# Side-chain replacements in a nanobody designed against a Lachnospiraceae cobalt transporter

The starting design was a 118-residue nanobody (VHH) set against a mainly helical site on a cobalt transporter from Lachnospiraceae, possibly a single domain of that protein.

Target sequence: MHLVHDENGNLIVHGDHNHEDHHDHTHHHEPKDENLAVLTYMLQHNEHHATELVQMAEKLEKEGFSDTAAEIREGVENFHKANAHLKKALEALNK

Starting nanobody: EVQLQASGGGLVQPGGSLRLSCAASGITVSSVWMSWYRQAPGKQREVVATIFISGITIYQDSVEGRFTISRDMAKNTVYLQMNSLKPEDTAVYFCNAWDLRRGGVDYWGQGTQVTVSS

Modelled complex:
């Protein structure tokens, strides 16, 4: 099962079968293109989660849970260090 | 069409400060990853600082504590405040936007020269 998303970031499921026994429409999904789509989706999704976590930290700060908010912000910082590595991987696939 | 216009470079003494600016059009700076890169003579271009859509920032180890990336959404502009400058910070600095919504497309501004020397 291969996961791709449209230009709005909506997840769509794309089955990648061996179609050489059928007259498919002469277009192909190269493994690079599928991996690129999945990694792009994962990075978009990760940024969305990071934004939600920052919003949660802001709410917790206002409710008096400052230590909890600080831990969440530190977590998002580390998350984005990881996401920067995923960007490098995406760039390598895009060659 | 996306345009990034970097400015603010110059010649400064060790220990000095500079602020680089990157004015953006055609994209919104809070909707993409904004980064500063630098390239010294004979070296590969390297990322110096990134501000993410979330607003969280990360830095290259060699500049952490000395450089600050920030954005002004009203002006659609990203800054790099560079303090305690060292000769090894001498490089051409480039503003970069990375748009996840377009499958990971880079946009680059022109470079601005920073020279740190006595």
């Amino acid at each position: 099962m291969h996961l791709v998303h449209d230009e709005n970031g909506n997840l769509i499921v794309h089955g990648d079968h061996n179609h050489e026994d059928h007259h498919d429409h002469t277009h192909h999904h190269e493994p690079k293109d599928e991996n690129l789509a999945v990694l792009t989706y994962m990075l978009q999704h990760n940024e969305h989660h990071a934004t939600e976590l920052v919003q949660m930290a802001e709410k917790l700060e206002k409710e008096g849970f400052s230590d909890t908010a600080a831990e969440i912000r530190e977590g998002v910082e580390n998350f984005h260090k990881a996401n920067a590595h995923l960007k490098k991987a995406l760039e390598a696939l895009n060659k | 069409e996306v345009q990034l216009q970097a400015s603010g470079g110059g010649l400064v003494q060790p220990g000095g400060s500079l602020r680089l600016s990157c004015a953006a059009s055609g994209i919104t700076v809070s909707s993409v990853w904004m980064s500063w890169y630098r390239q010294a003579p004979g070296k590969q271009r390297e990322v110096v600082a990134t501000i993410f859509i979330s607003g969280i920032t990360i830095y290259q180890d060699s500049v952490e504590g000395r450089f600050t990336i920030s954005r002004d959404m009203a002006k659609n502009t990203v800054y790099l405040q560079m303090n305690s400058l060292k000769p090894e910070d001498t490089a051409v600095y480039f503003c970069n936007a990375w748009d996840l919504r377009r499958g990971g497309v880079d946009y680059w501004g022109q470079g601005t020269q920073v020279t740190v020397s006595s």

Numbering runs sequentially along each chain and follows no antibody scheme. All structures and binding outcomes here are predictions, with no measured affinities behind them.

In CDR1, W33 lay against target L43, N83 and K87 and hydrogen-bonded to E47. From CDR2, F52 met target H80, I53 and S54 made backbone hydrogen bonds to E47, I56 covered V54, V76, E77 and H80, and I58 rested on K81. From CDR3, W98 and L100 gathered around target L43, while D106 formed a salt bridge with K87, which framework Y37 also hydrogen-bonded.

Each round was built on and compared with the reference, meaning the best design up to that point.

## Round 1: T57R

T57R was predicted to bind worse. The original CDR2 threonine only grazed target E77, and arginine did the same, forming no salt bridge despite its opposite charge. The contacts did not explain the decline, and the starting design remained the reference.

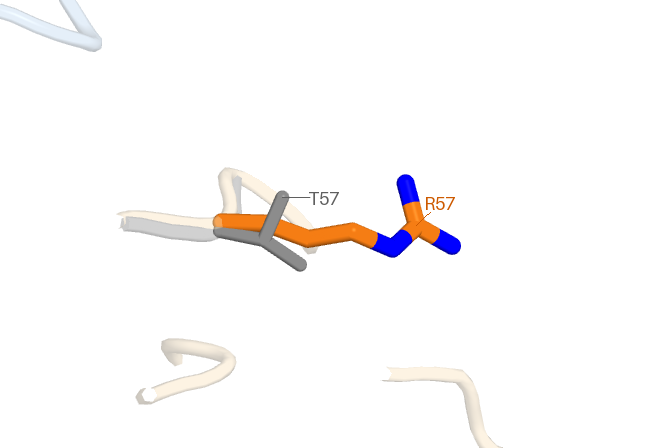
T57R, with the old side chain gray and the new one orange; target residues are blue in these close-ups, but none is near enough to appear here. Dashes in these pictures mark polar contacts in a single prediction; the text goes by what most predictions agree on, which may be fewer bonds.

## Round 2: G103F

With G103F, predicted affinity stayed about the same. The CDR3 glycine had brushed target T40 and N94, whereas phenylalanine settled against T40. That extra contact brought no net benefit, and the replacement was not kept.

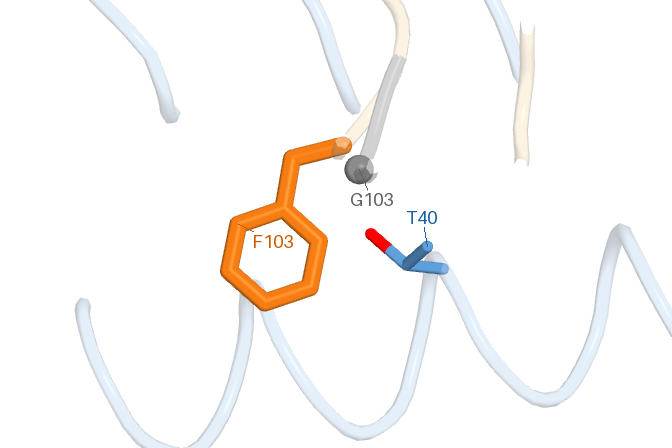
G103F beside target T40.

## Round 3: F52L+I58D

Computed binding went down sharply with F52L+I58D. In the reference, F52 leaned on target H80 and I58 on K81, but the variant could not be placed reliably. Leucine gave up an aromatic face, and aspartate, although complementary to lysine in charge, gave up hydrophobic surface. Either could have been responsible, and both were dropped.

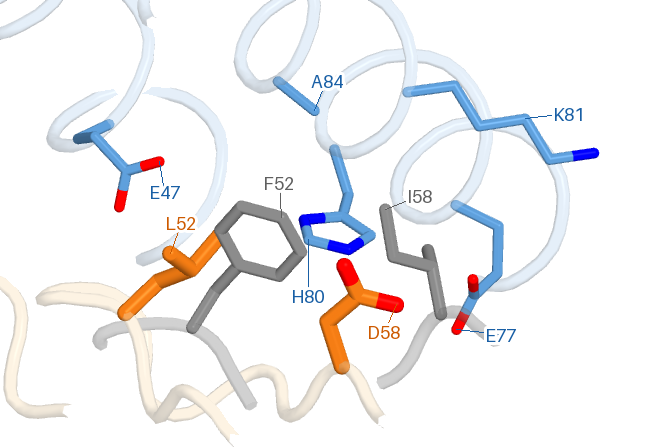
F52L+I58D with target E47, E77, H80, K81 and A84.

## Round 4: I53R+I56V

I53R+I56V was expected to reduce affinity greatly. I53 had lain against target E47, and I56 had spanned V54, V76, E77 and H80. No dependable binding geometry emerged, so there was no evidence that arginine paired with E47. The shorter valine may have underfilled its patch, but the two effects could not be separated.

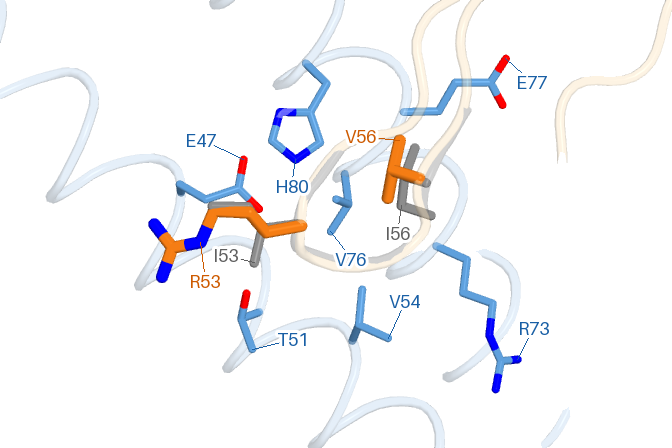
I53R+I56V laid onto the earlier design's pose, with target residues including E47, V54, V76 and H80.

## Round 5: I58V+D106S

Predicted affinity was higher for I58V+D106S, which became the reference. V58 touched target H80 as well as K81. D106 had bridged to target K87 while sitting near the like-charged E91, and serine kept no lasting contact with either.

Elsewhere, L100 gained contact with target E47, W33 lost L43, and the backbone hydrogen bonds from I53 and S54 to E47 disappeared. A snugger valine or relief of repulsion might have outweighed these losses. Neither replacement could take sole credit, but the salt bridge was evidently dispensable.

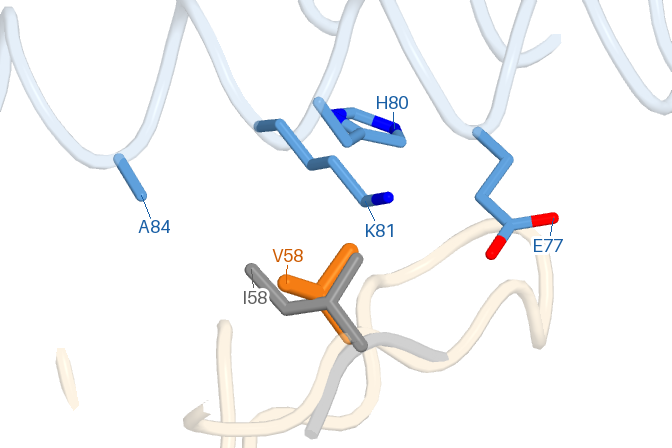
I58V with target E77, H80, K81 and A84.

## Round 6: I53F+R101N

The I53F+R101N variant was predicted to bind much worse and was discarded. Where isoleucine had rested on target E47, phenylalanine lay against A50, T51 and H80. Position 101 in CDR3 had no consistent target contact as either residue.

W33 picked up target A84 and S54 hydrogen-bonded to H80, but V58 lost H80 and L100 lost L43. The ring's placement may have disturbed the wider interface, though the pair left that uncertain.

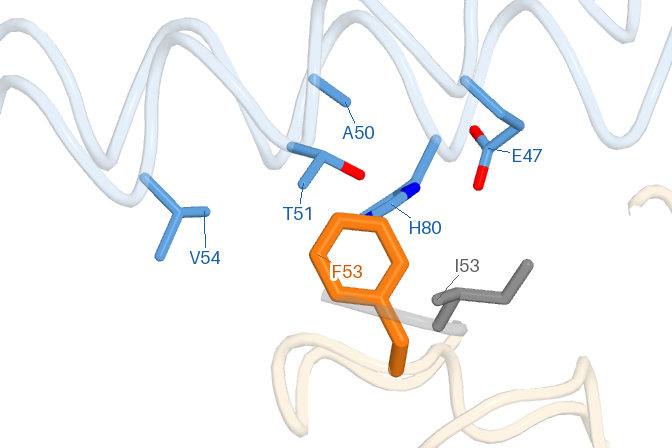
I53F with target E47, A50, T51, V54 and H80.

## Round 7: G103L

G103L was predicted to diminish binding, so the reference stood. Glycine had only skimmed target T40 and Q44. Leucine reached N10, L11, I12 and T40, and binder S54 regained its backbone hydrogen bond to E47. These gains did not account for the result, and bulk alone was a poor explanation because phenylalanine had been tolerated earlier.

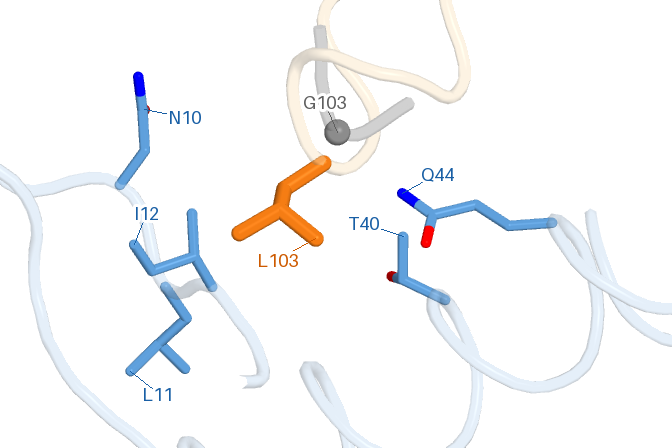
G103L with target N10, L11, I12, T40 and Q44.

## Round 8: I53F+I56V

For I53F+I56V, computed binding fell steeply. I53 had contacted target E47, and I56 had covered V76, E77 and H80, but the new pair left the nanobody's position uncertain. Each replacement had already appeared in a poorly performing pair, so neither could be singled out.

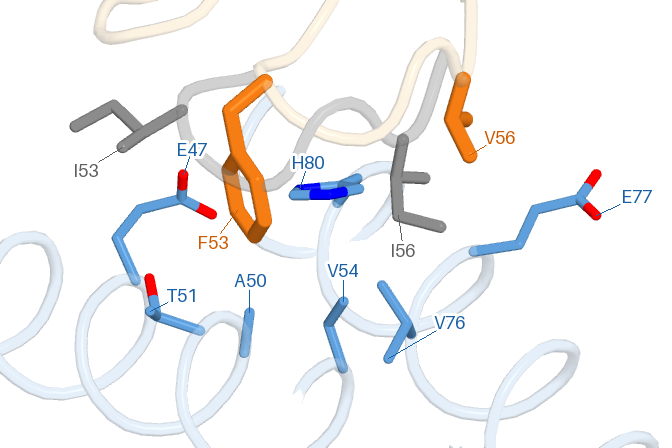
I53F+I56V with target residues including E47, V76, E77 and H80.

## Round 9: I53F+S54E

I53F+S54E was expected to enhance affinity, and both replacements entered the reference. This time F53 stayed on target E47, as isoleucine had. Serine 54 had made only glancing contact with target V54 and H80. Glutamate reached along A50, T51 and V54 and hydrogen-bonded to H80 and to both the side chain and backbone of T51. W33 also recovered target L43.

The longer side chain and its hydrogen bonds plausibly outweighed the nearby negative charge of target E47. E54 may also have helped accommodate the ring, which had fared badly in both pairs that retained S54, but it was not tested alone.

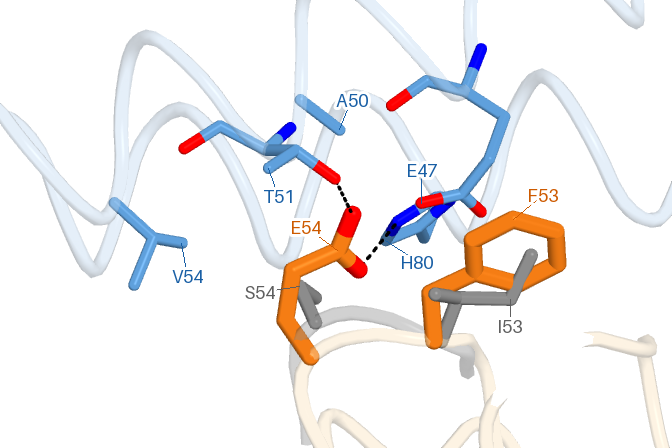
I53F+S54E with target E47, A50, T51, V54 and H80.

## Round 10: F52R+F53Y

Predicted affinity was far lower with F52R+F53Y. The two phenylalanines had rested on target H80 and E47, respectively, and the variant had no trustworthy placement. Putting a flexible, charged arginine against H80 looked more disruptive than adding a hydroxyl at 53, although the pair could not establish that.

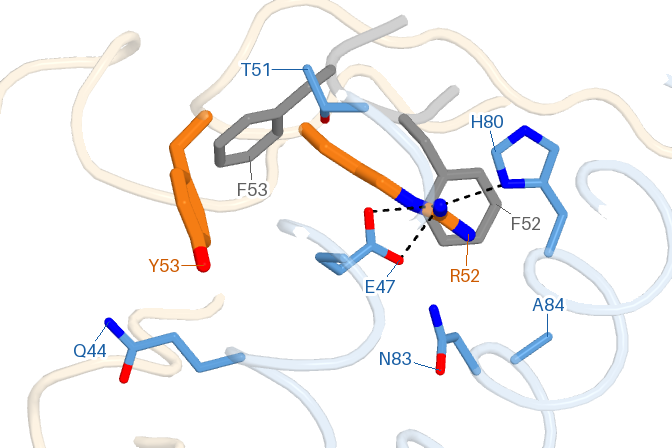
F52R+F53Y with target residues including E47, H80, N83 and A84.

## Round 11: F52L

F52L alone was predicted to bind far worse. The reference's contact between F52 and target H80 gave way to an unresolved binding arrangement. Since leucine is also hydrophobic, the size or flat face of the ring probably mattered. That reading fit the earlier leucine and arginine pairs as well, and F52 stayed.

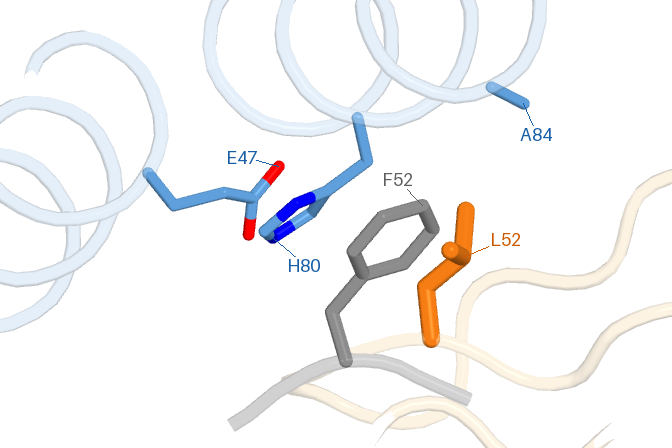
F52L with target E47, H80 and A84.

## Round 12: W98E+G103H

W98E+G103H was predicted to diminish binding severely. W98 had stretched across target L43, K87 and L90, while G103 hardly met T40 and Q44. The variant could not be positioned with any certainty. Glutamate could hardly replace an indole against two leucines and a lysine's aliphatic stem, making it the likelier culprit, though histidine may have contributed.

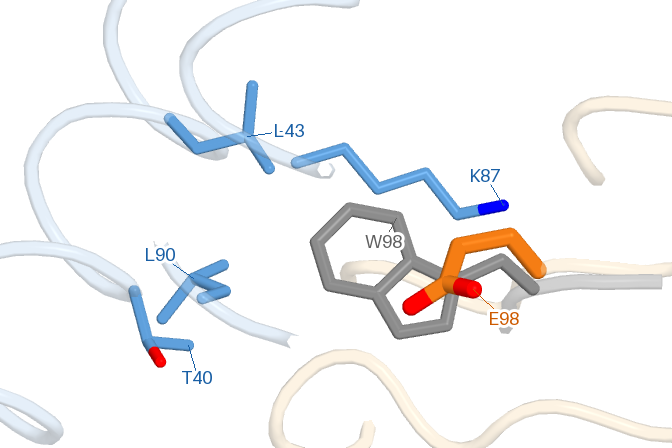
W98E with target T40, L43, K87 and L90.

## Round 13: I56L+G103S

Computed binding dropped a long way with I56L+G103S. I56 had sat on target V76 and H80, G103 had been at the fringe near T40 and Q44, and no convincing complex replaced that arrangement. Together with the valine pairs, this suggested that position 56 favored isoleucine's particular shape. Every change there came with another replacement, however, so the inference remained tentative.

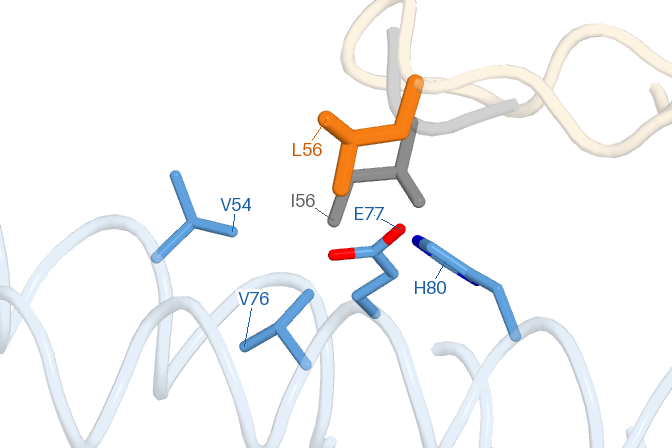
I56L with target V54, V76, E77 and H80.

## Round 14: R101N

R101N was predicted to bind better and was carried forward. Arginine had held no stable target contact, and asparagine only brushed target Q44, too little to explain the gain. A smaller, neutral residue may have suited the CDR3 loop. The result also pointed toward I53F as the problem in round 6, although the background had since changed.

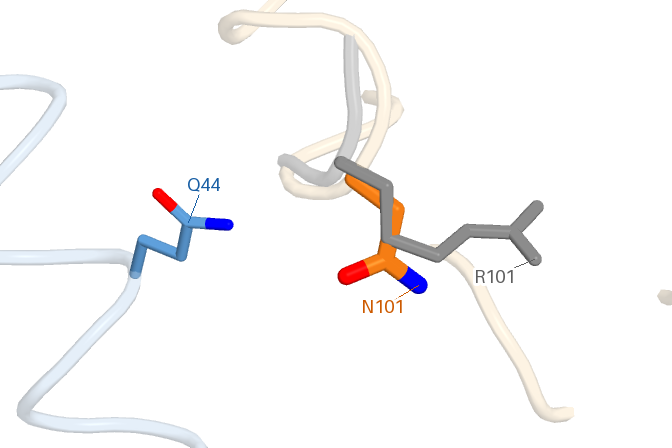
R101N near target Q44, with the old binder laid onto the new pose.

## Round 15: L100Q+G104H

A large reduction in affinity was expected for L100Q+G104H. L100 had nestled against target L43, Q44 and E47, with G104 just reaching T40, and the variant's placement was unreliable. Glutamine may have weakened the hydrophobic contact, or histidine may have restricted a loop that relied on glycine's flexibility. Neither was retained.

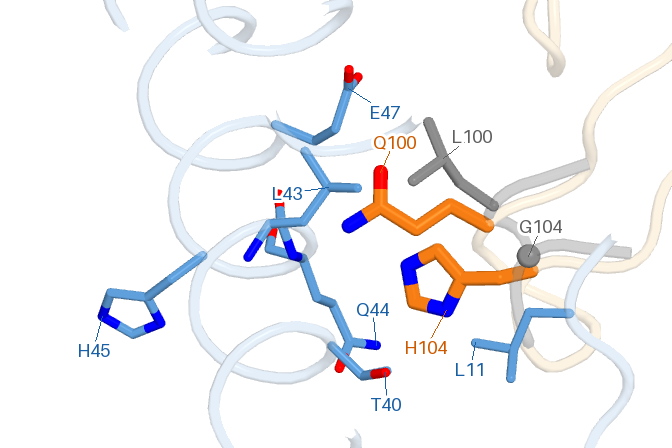
L100Q+G104H with target residues including T40, L43, Q44 and E47.

## Round 16: E54V+V105H

E54V+V105H made predicted affinity much lower. Binder E54 had hydrogen-bonded to target T51 and H80, whereas V105 had no regular partner on the target. No credible arrangement was found for the variant. A valine side chain cannot make those bonds, which fit a useful role for glutamate, but V105H prevented a clean test.

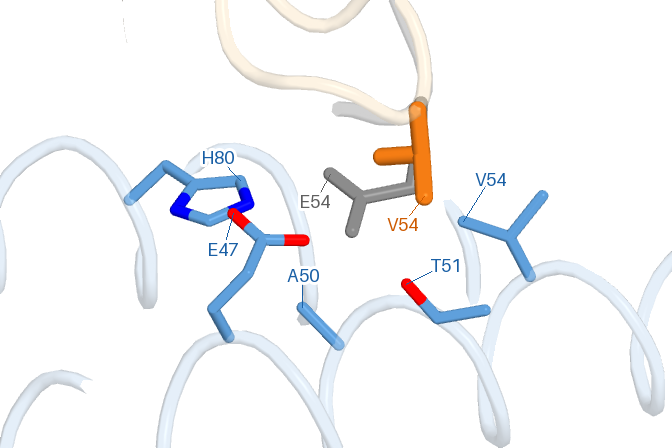
E54V laid onto the earlier design's pose, with target E47, A50, T51, V54 and H80.

## Round 17: S106E

With S106E alone, computed binding went down dramatically. Serine had made no persistent target contact, yet glutamate left the complex poorly defined. The starting aspartate had been close to target E91, so a longer acid may have met more repulsion there than K87 could offset. This agreed with round 5, and serine stayed.

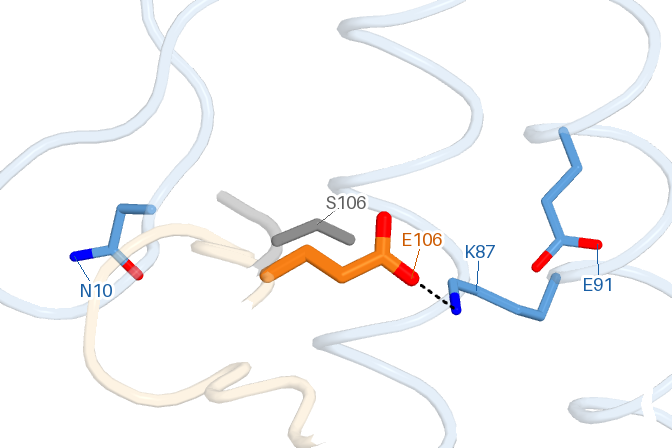
S106E with target N10, K87 and E91.

## Round 18: W33Y+G104S

The W33Y+G104S design was predicted to bind far worse than the reference. W33 had contacted target L43, E47, N83 and K87 and donated a hydrogen bond to E47, while G104 only skirted T40. The variant's orientation was left in doubt. Tyrosine is smaller and presents its donor differently, so it may have served neither role, although losing the glycine could also have mattered.

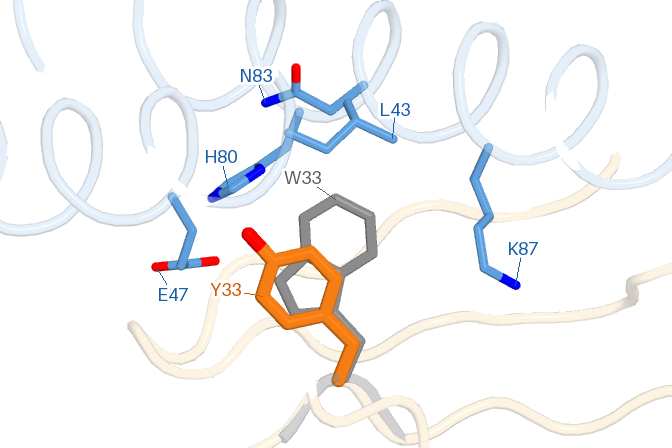
W33Y laid onto the earlier design's pose, with target L43, E47, H80, N83 and K87.

## Round 19: N101L+S106R

N101L+S106R was expected to reduce affinity substantially and was not adopted. N101 had lightly touched target Q44, S106 had no sustained contact, and the variant could not be reliably located on the target. Arginine might have been repelled by target K87, much as glutamate might have been by E91, but the leucine's share was unknown.

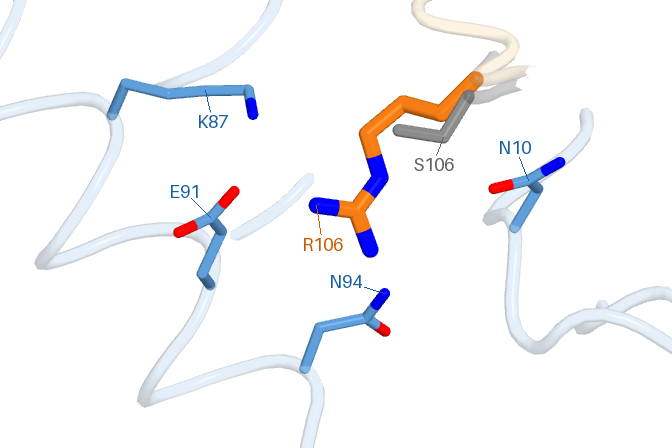
S106R laid onto the earlier design's pose, with target N10, K87, E91 and N94.

## The final design

The best design was the round 14 reference, carrying I53F+S54E+I58V+R101N+D106S. Its interface was modelled with confidence, and it was predicted to bind far better than the start.

Final nanobody: EVQLQASGGGLVQPGGSLRLSCAASGITVSSVWMSWYRQAPGKQREVVATIFFEGITVYQDSVEGRFTISRDMAKNTVYLQMNSLKPEDTAVYFCNAWDLNRGGVSYWGQGTQVTVSS

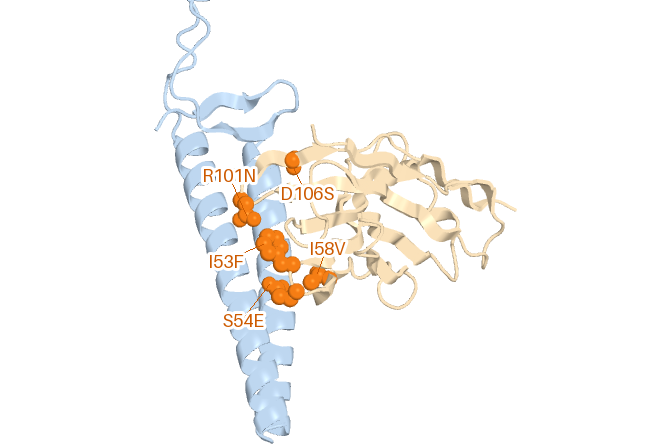
The whole final complex, with the target pale blue, the binder pale orange and side chains that differ from the start as orange spheres.

## What the predictions favored against this target

Around target L43 and K87, the predictions favored large hydrophobic side chains. W33 combined packing with a hydrogen bond to E47, W98 covered T40, L43, K87 and L90, and L100 lay along L43, Q44 and E47. Each was replaced only as part of a pair, so its individual importance remained an inference. From the framework, Y37 hydrogen-bonded to target K87 and E91, and V47 rested on K88.

Around target H80, the clearest preference was for an aromatic ring at binder position 52, supported by branched hydrophobic residues, I56 and V58. Glutamate at 54 supplied reach and hydrogen bonds to target T51 and H80, and F53, lying on E47, was favored only in its company. At the interface's edge, small, neutral polar residues did best: asparagine at 101 and serine at 106.

The predictions argued against losing the ring at 52, against long charged residues at 106 between the target's opposite charges, and more tentatively against reshaping I56. Neither arginine at 57, near target E77, nor added hydrophobic contact from 103 raised computed binding, so a nearby opposite charge or a larger footprint was not enough by itself.